An arginine in a loop stood out in an otherwise helical site on the target, an AHH domain-containing protein from Rummeliibacillus. The rest of the site mixed charged and polar side chains with hydrophobic ones, and the binder modelled against it was a nanobody (VHH). Nothing was measured experimentally: all structures and binding effects were computational predictions.

Target sequence: MAKVESKSGGKPLQKHHYATNKSKTYTHQLENVTKKYGLELDDTWNKELLPHQGRHPNAYHEYVLDRINEYDAIARGNKEIFLELFEGLKSEVRENPDMLYKEYWLKKK

Starting nanobody: DVQLVESGGGLVQAGGSLRLSCAASGFTLSKFAMYWGRQAPGKGREWVSGILKDSSAAAYASSVKGRFTISRDNAKNTLYLQMNNLKPEDTALYYCARLASKNRTNGHEYWGQGTQVTVSS

The predicted pose of the binder on its target:
Amino acid sequence: MAKVESKSGGKPLQKHHYATNKSKTYTHQLENVTKKYGLELDDTWNKELLPHQGRHPNAYHEYVLDRINEYDAIARGNKEIFLELFEGLKSEVRENPDMLYKEYWLKKK
Amino acid sequence: DVQLVESGGGLVQAGGSLRLSCAASGFTLSKFAMYWGRQAPGKGREWVSGILKDSSAAAYASSVKGRFTISRDNAKNTLYLQMNNLKPEDTALYYCARLASKNRTNGHEYWGQGTQVTVSS
């Protein structure tokens, strides 16, 4: 008996890493920040099951990096504060799932 | 010609309230993350509260959470700190600071001279 909602926008529920752990360009830069808080990108704070599919654009990853750098500037090494701010980014993506796709960023010119 | 000028400090009894202002000139406040810090006599500087450049979230030191609220009014180019339920340990020189925003510089760039808050028991 599957209890999965297979009709969630037509895309499968798959694990999403908000801060990517699969990019030669961005992952190191993200880790330079998150490791000072003792946070690993493959841990639950950074992951959520979302209806999504495929690779995400560089513009999305750049946006996440900018937000993480700002959160770090505010949190100043305080893990609880950093994570509280990061929950805001997660909510933004959940409320605007089109951010995960190229067309969203092309329209933001 | 960047300036930050704090005001609104004074003497207040424990349990009272004050609203601090930080008037910014020489830059557009809404383009920068901002914070309040304080320094009590004989102690080092303490971070108090910070606010994201788009004001979408704010963070507070545990010692003031629930009592202090940071905010900004971009039309007036002014940062605020509402301080409620003040305690003698809140006595300090309060200053605002502009955090670096470009190229991930994690230090503050400018700060004001501060405004004195004295809370009597």
């Amino acid at each position: 008996m599957a209890k999965v909602e297979s009709k969630s926008g037509g895309k499968p529920l798959q694990k999403h890493h908000y801060a990517t752990n699969k990019s030669k360009t961005y992952t190191h830069q993200l880790e330079n920040v998150t490791k000072k808080y003792g946070l690993e990108l493959d841990d639950t704070w950074n992951k959520e099951l979302l209806p999504h599919q495929g690779r995400h654009p560089n513009a999305y990853h750049e946006y996440v990096l900018d937000r993480i750098n700002e959160y770090d500037a505010i949190a100043r090494g305080n893990k609880e504060i950093f994570l509280e701010l990061f929950e805001g980014l997660k909510s933004e993506v959940r409320e605007n799932p089109d951010m995960l796709y190229k067309e969203y960023w092309l329209k933001k010119k | 010609d960047v300036q930050l000028v704090e005001s609104g400090g004074g003497l207040v009894q424990a349990g009272g309230s004050l609203r601090l202002s930080c008037a910014a000139s020489g830059f557009t406040l809404s383009k920068f993350a901002m914070y309040w810090g304080r320094q009590a006599p004989g102690k080092g500087r303490e971070w108090v509260s910070g606010i994201l450049k788009d004001s979408s979230a704010a963070a507070y030191a545990s010692s003031v959470k629930g009592r202090f609220t940071i905010s900004r009014d971009n039309a007036k180019n002014t940062l605020y700190l509402q301080m409620n339920n003040l305690k003698p340990e809140d006595t300090a020189l309060y200053y605002c600071a502009r955090l670096a925003s470009k190229n991930r510089t994690n230090g503050h760039e400018y700060w004001g001279q501060g405004t004195q808050v004295t809370v009597s028991s």

Numbering ran sequentially along each chain and followed no antibody scheme. In the starting model, CDR2 supplied most of the interface. Binder K53 formed a salt bridge with target D66, lay against target E70 and hydrogen-bonded to it through the backbone, while binder D54 paired with target R67. Binder L52 rested on target E70, Y71 and L85, and binder A59 on target I81. Outside CDR2, framework W47 leaned on the target's loop arginine, R76, and CDR3 residue L99 met target A73.

The first candidate carried K53Y and S56Q in CDR2. The lysine had engaged target D66 and E70, whereas the serine had only grazed target R67. Predicted binding was much weaker, and the starting design remained the running best. The candidate could not be placed reliably on the target. Losing the positive charge beside an acidic patch was a plausible cause, although the effects of the two substitutions could not be separated.

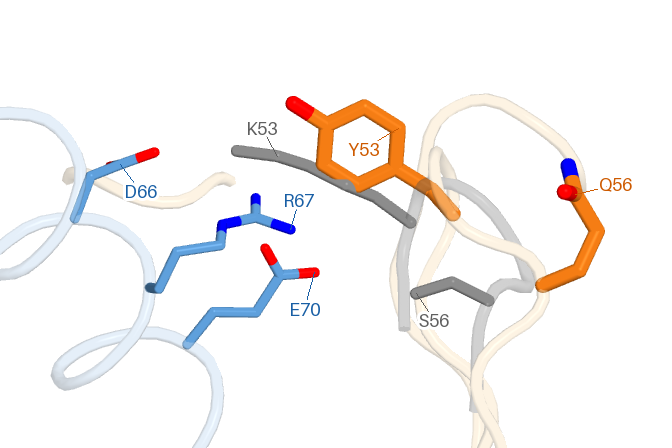
Binder substitutions K53Y and S56Q near target D66, R67 and E70, with old side chains in gray, new ones in orange and target residues in blue. Throughout, dashed lines are the polar contacts of just the one model drawn; the text follows the consensus of the predictions, so the two can differ.

I51W put a large aromatic side chain in place of a CDR2 isoleucine that had made only marginal contact with target I74. This candidate greatly underperformed the starting design in silico and was dropped. No dependable binding pose emerged. Since the isoleucine had so little direct contact, the tryptophan may have disturbed the nanobody's own packing beneath CDR2.

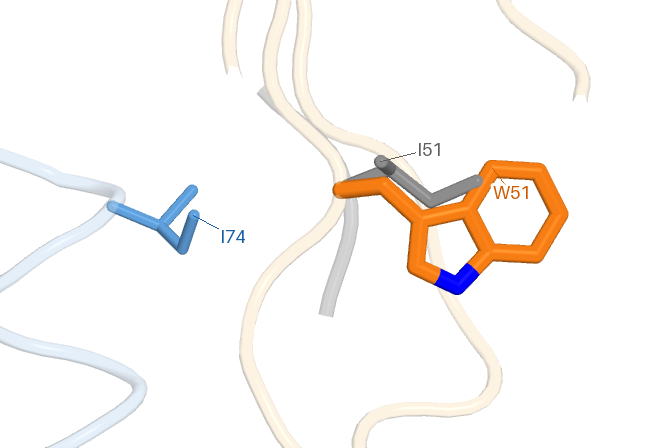
Binder substitution I51W, laid onto the earlier design's pose, with target I74.

In CDR3, L99P replaced the leucine that lay against target A73. Predicted binding was stronger, and the candidate became the running best. The proline kept the contact with A73, but the pose shifted. Binder A33 now rested on target I74 and binder Y35 on target R76, while binder W47 left R76 and hydrogen-bonded to the backbone of I74. Proline is compact and restricts the backbone, so it may have shaped the base of CDR3 in a way that let neighboring residues settle onto the target.

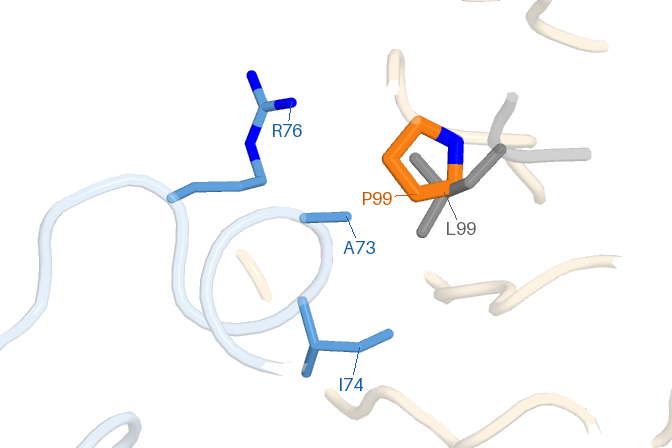
Binder substitution L99P with target A73, I74 and R76.

The next candidate combined A33G in CDR1, K53R in CDR2 and E109D in CDR3. In the running best, the alanine lay against target E70 and I74, the lysine formed salt bridges with target D66 and E70, and the glutamate paired with target R76. The combination outperformed the running best in silico, and all three substitutions were carried forward. R53 kept the lysine's interactions, though it came close to the like charge of target R67, and D109 kept the bridge to R76. G33 only brushed E70 and I74, and binder N103 lost a hydrogen bond to target N69. These contacts did not explain the gain. Arginine's broad charged group may have suited the acidic patch, or glycine may have eased crowding, but no single substitution could be credited.

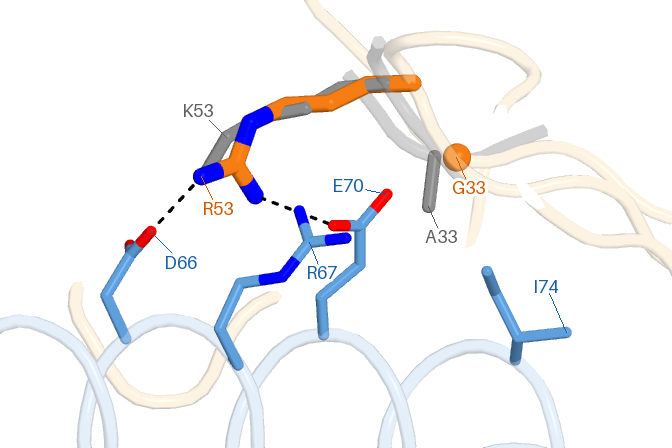
Binder substitutions K53R and A33G with target D66, R67, E70 and I74.

R53K, D54L and P99I were then tried together. The arginine had bridged to target D66 and E70, the aspartate had paired with target R67, and the proline had sat on target A73. Binding was predicted to be far weaker, so the running best stood. The model gave no trustworthy pose. Lysine had already been workable at position 53, which cast more suspicion on removing the acid opposite R67 or on replacing the proline.

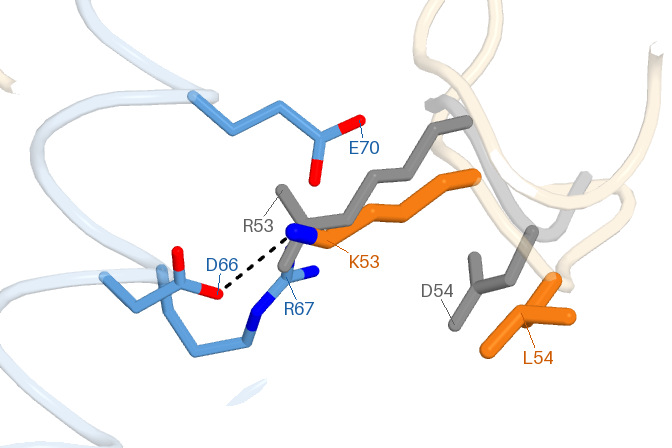
Binder substitutions R53K and D54L with target D66, R67 and E70.

Another candidate joined G33V in CDR1 with L52N and A57T in CDR2. The glycine had skimmed target E70 and I74, the leucine had rested on target E70, Y71 and L85, and the alanine had just reached L85. It underperformed in silico and was not kept. V33 pressed against target E70, A73 and I74, T57 against L85, and binder W47 against I74. N52 hydrogen-bonded to E70 but no longer lay on Y71 or L85, and binder A59 lost target I81. The added contacts brought no net benefit, perhaps because a polar amide sat poorly beside a hydrophobic patch or because valine crowded the helix.

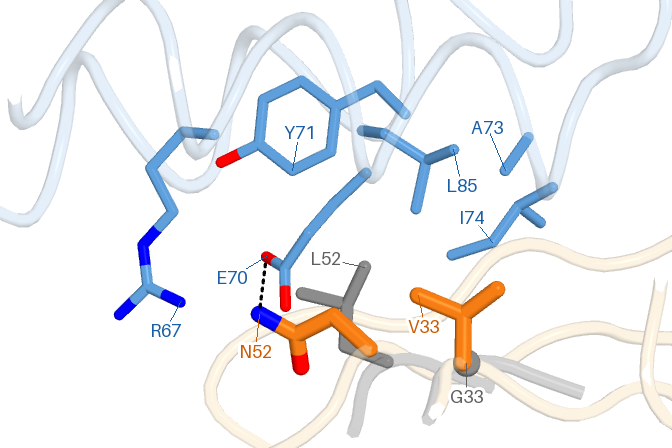
Binder substitutions L52N and G33V with target R67, E70, Y71, A73, I74 and L85.

P99V, on its own, exchanged the CDR3 proline on target A73 for a hydrophobic residue of similar size. The result was much weaker predicted binding, and proline stayed. Valine still lay against A73, although binder A59 lost its contact with target I81. Leucine, valine and proline had all reached A73, so proline's advantage probably came from its backbone geometry more than from that contact.

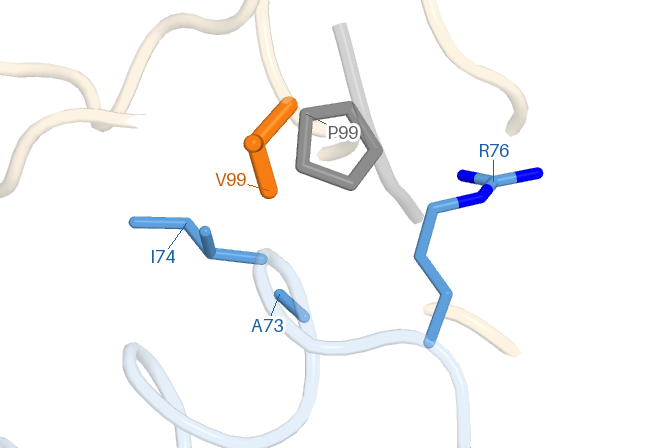
Binder substitution P99V with target A73, I74 and R76.

G33V, A59K and N103S altered one position in each CDR. The alanine had nestled against target I81, E84 and L85, while the glycine had lightly touched target E70 and I74, and the asparagine target N69. In silico, this candidate underperformed the running best by a wide margin and was discarded. Its position on the target was unresolved. Although lysine could in principle pair with E84, its length and charge may have been hard to accommodate beside I81 and L85, and valine at position 33 was again a possible contributor.

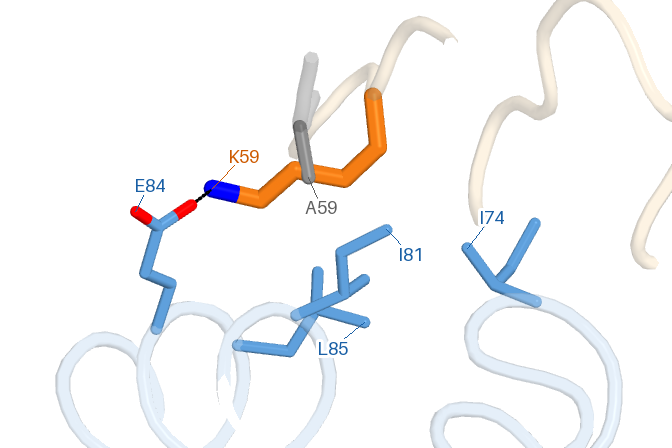
Binder substitution A59K with target I74, I81, E84 and L85.

The single substitution R53L removed the CDR2 charge that paired with target D66 and E70 and also lay near target R67. Predicted binding was weaker, and arginine was retained. Leucine preserved the backbone hydrogen bond and the packing against E70, but the salt bridges disappeared along with the unfavorable approach to R67. Attraction to the acidic patch therefore appeared to outweigh repulsion from the neighboring arginine.

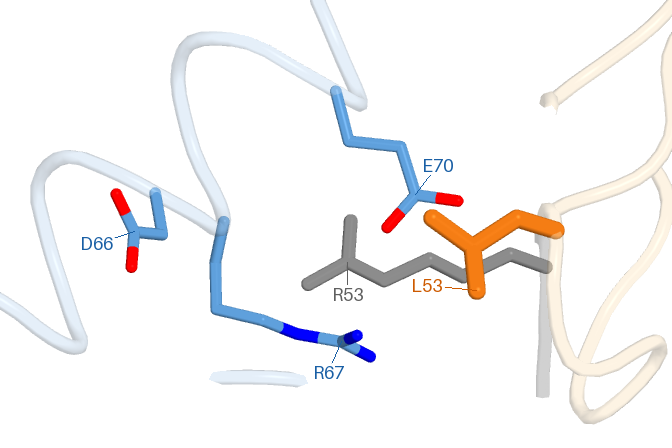
Binder substitution R53L with target D66, R67 and E70.

Next came L52I and D54I in CDR2, with K102V in CDR3. The leucine had contacted target E70, Y71 and L85, the aspartate had bridged to target R67, and the lysine had grazed target N69. The running best was unchanged, as this candidate underperformed it in silico. I52 lay on target E70, Y71 and I74, I54 on R67, and V102 on N69. Target R67 lost both its salt bridge and its hydrogen bond from binder S56. Nonpolar contact seemed a poor replacement for those polar partners, though the other substitutions may have shared the cost.

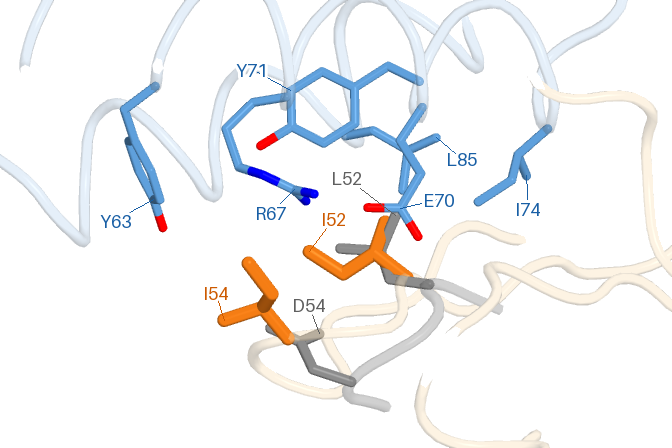
Binder substitutions L52I and D54I with target Y63, R67, E70, Y71, I74 and L85.

G50L was paired with R53L in the following candidate. Both positions were in CDR2, where the glycine had scarcely touched target I74 and the arginine had engaged target D66 and E70. Predicted binding became far weaker, and neither substitution was kept. No reliable complex was obtained. R53L alone had been less damaging, which suggested that there was little room for leucine at position 50.

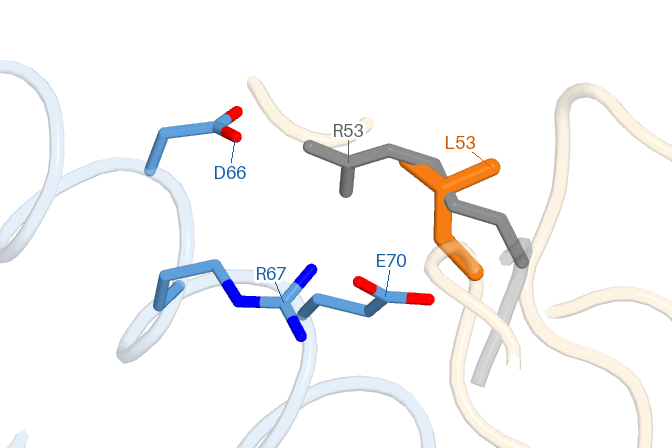
Binder substitution R53L, laid onto the earlier design's pose, with target D66, R67 and E70.

S56T in CDR2 was tested with N103V and D109L in CDR3. The serine had hydrogen-bonded to target R67, the asparagine had brushed target N69, and the aspartate had formed a salt bridge with target R76. The candidate showed weaker predicted binding and was set aside. T56 kept the hydrogen bond through its hydroxyl, V103 made no consistent contact, and L109 hardly reached R76. Loss of the charge pair with R76 was the likeliest explanation, although it was not tested alone.

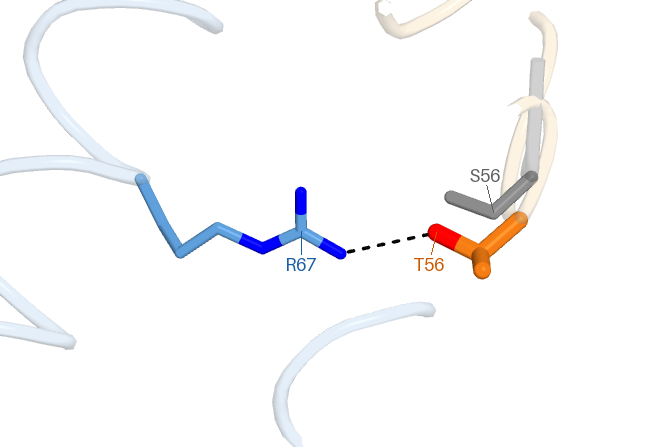
Binder substitution S56T with target R67.

L52A and K102N shortened side chains in CDR2 and CDR3, respectively. The leucine had lain across target E70, Y71 and L85, whereas the lysine had made only glancing contact with target N69. This candidate greatly outperformed the running best in silico and replaced it. N102 lay against target N69 and D72 and hydrogen-bonded to both, a role suited to an amide that can donate and accept. A52 only skimmed target R67, E70, Y71 and I74, but binder A57 now settled on Y71 and L85, while binder A59 lost target I81. The smaller residue at position 52 may have let CDR2 sit closer as the asparagine anchored CDR3. How the gain was divided between them remained unknown.

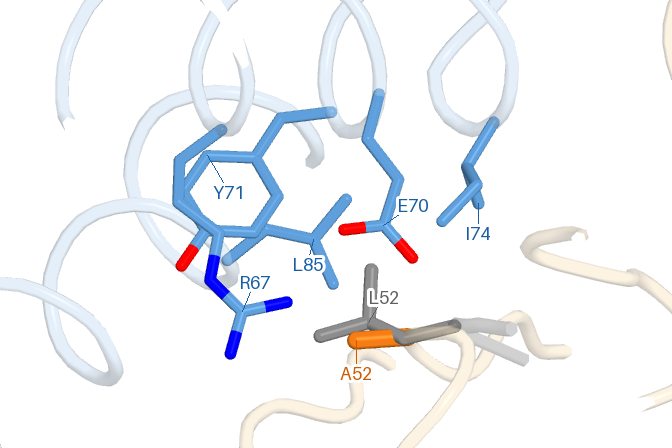
Binder substitution L52A with target R67, E70, Y71, I74 and L85.

D54G and S56G removed the CDR2 side chains that held target R67 by a salt bridge and a hydrogen bond, respectively. Predicted binding was much weaker, leaving the running best in place. Neither glycine made steady contact with the target. Binder A52 took over from A57 on target Y71, binder A59 regained target I81, and binder G33 formed a backbone hydrogen bond with target E70. These adjustments apparently could not offset the release of R67, and the glycines may also have made the loop too flexible.

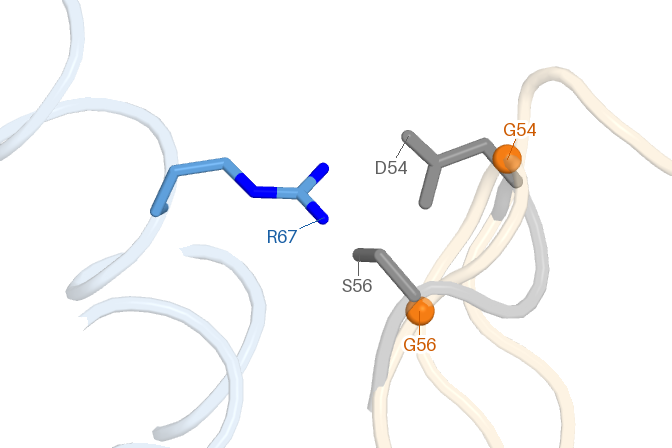
Binder substitutions S56G and D54G with target R67.

I51Y introduced a tyrosine at the CDR2 position where isoleucine just touched target I74. The candidate underperformed heavily in silico and was not carried forward. Tyrosine made similarly slight contact with I74, while binder S56 lost its hydrogen bond to target R67 and binder D54 came near the like charge of target E92. Together with the tryptophan result, this suggested that a bulky aromatic residue here distorted CDR2 and displaced its polar contacts.

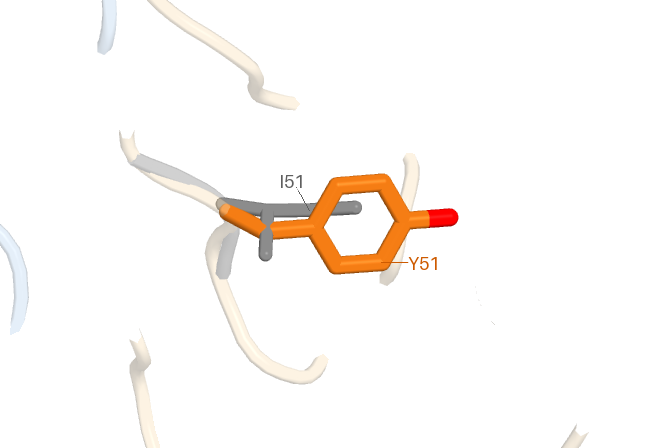
Binder substitution I51Y, with no target residue close enough to be drawn.

G33N added a polar side chain in CDR1, where glycine had lightly touched target E70 and I74. Binding was predicted to be far weaker, and glycine was kept. The asparagine lay against both target residues, so no lost contact explained the result. It may have crowded the helix or buried its amide without a hydrogen-bonding partner. A tight space would also fit the tolerance of alanine and the weaker predictions for both candidates with valine here.

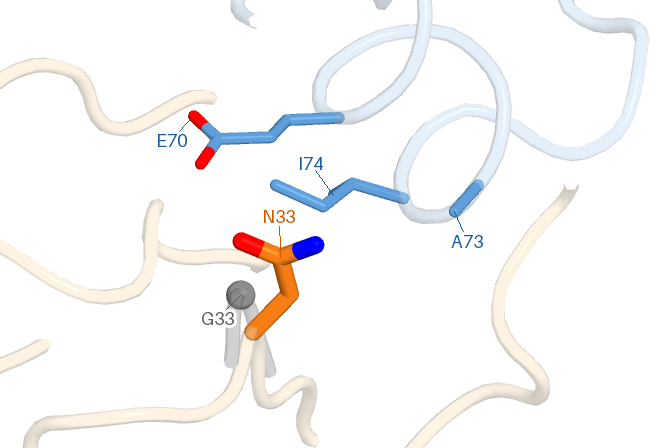
Binder substitution G33N with target E70, A73 and I74.

The overall best was the candidate that introduced L52A and K102N, which also carried L99P, A33G, K53R and E109D. Its predicted binding was far stronger than that of the starting design, and its interface was modelled with confidence.

Final nanobody: DVQLVESGGGLVQAGGSLRLSCAASGFTLSKFGMYWGRQAPGKGREWVSGIARDSSAAAYASSVKGRFTISRDNAKNTLYLQMNNLKPEDTALYYCARPASNNRTNGHDYWGQGTQVTVSS

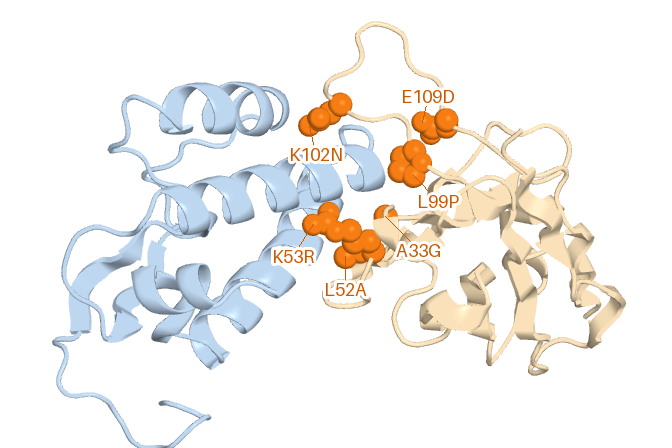
The whole final complex, with the target in pale blue, the binder in pale orange and the side chains that differ from the start as orange spheres.

Against this target, the predictions favored a binder that matched the site's charges and hydrogen-bonding groups. In CDR2, that meant a positive side chain at position 53 for target D66 and E70, with an acid at 54 and a hydroxyl at 56 for target R67. In CDR3, the favored design had an asparagine at 102 for target N69 and D72, an acid at 109 for target R76, and a proline at 99 against target A73 and I74. Binder Y35 lay on R76, framework W47 engaged target I81 and the backbone of I74, and framework Y60 and K65 held target E84, although none of these positions was varied.

Where the nanobody approached the hydrophobic parts of the helices, the predictions favored small residues: glycine at binder positions 33 and 50, and alanine at 52, 57 and 59, with much of that evidence coming from combined substitutions. They disfavored added bulk at those positions, aromatic replacements for binder I51, loss of the proline, and nonpolar residues or glycine in place of the partners of target D66, R67, E70 and R76.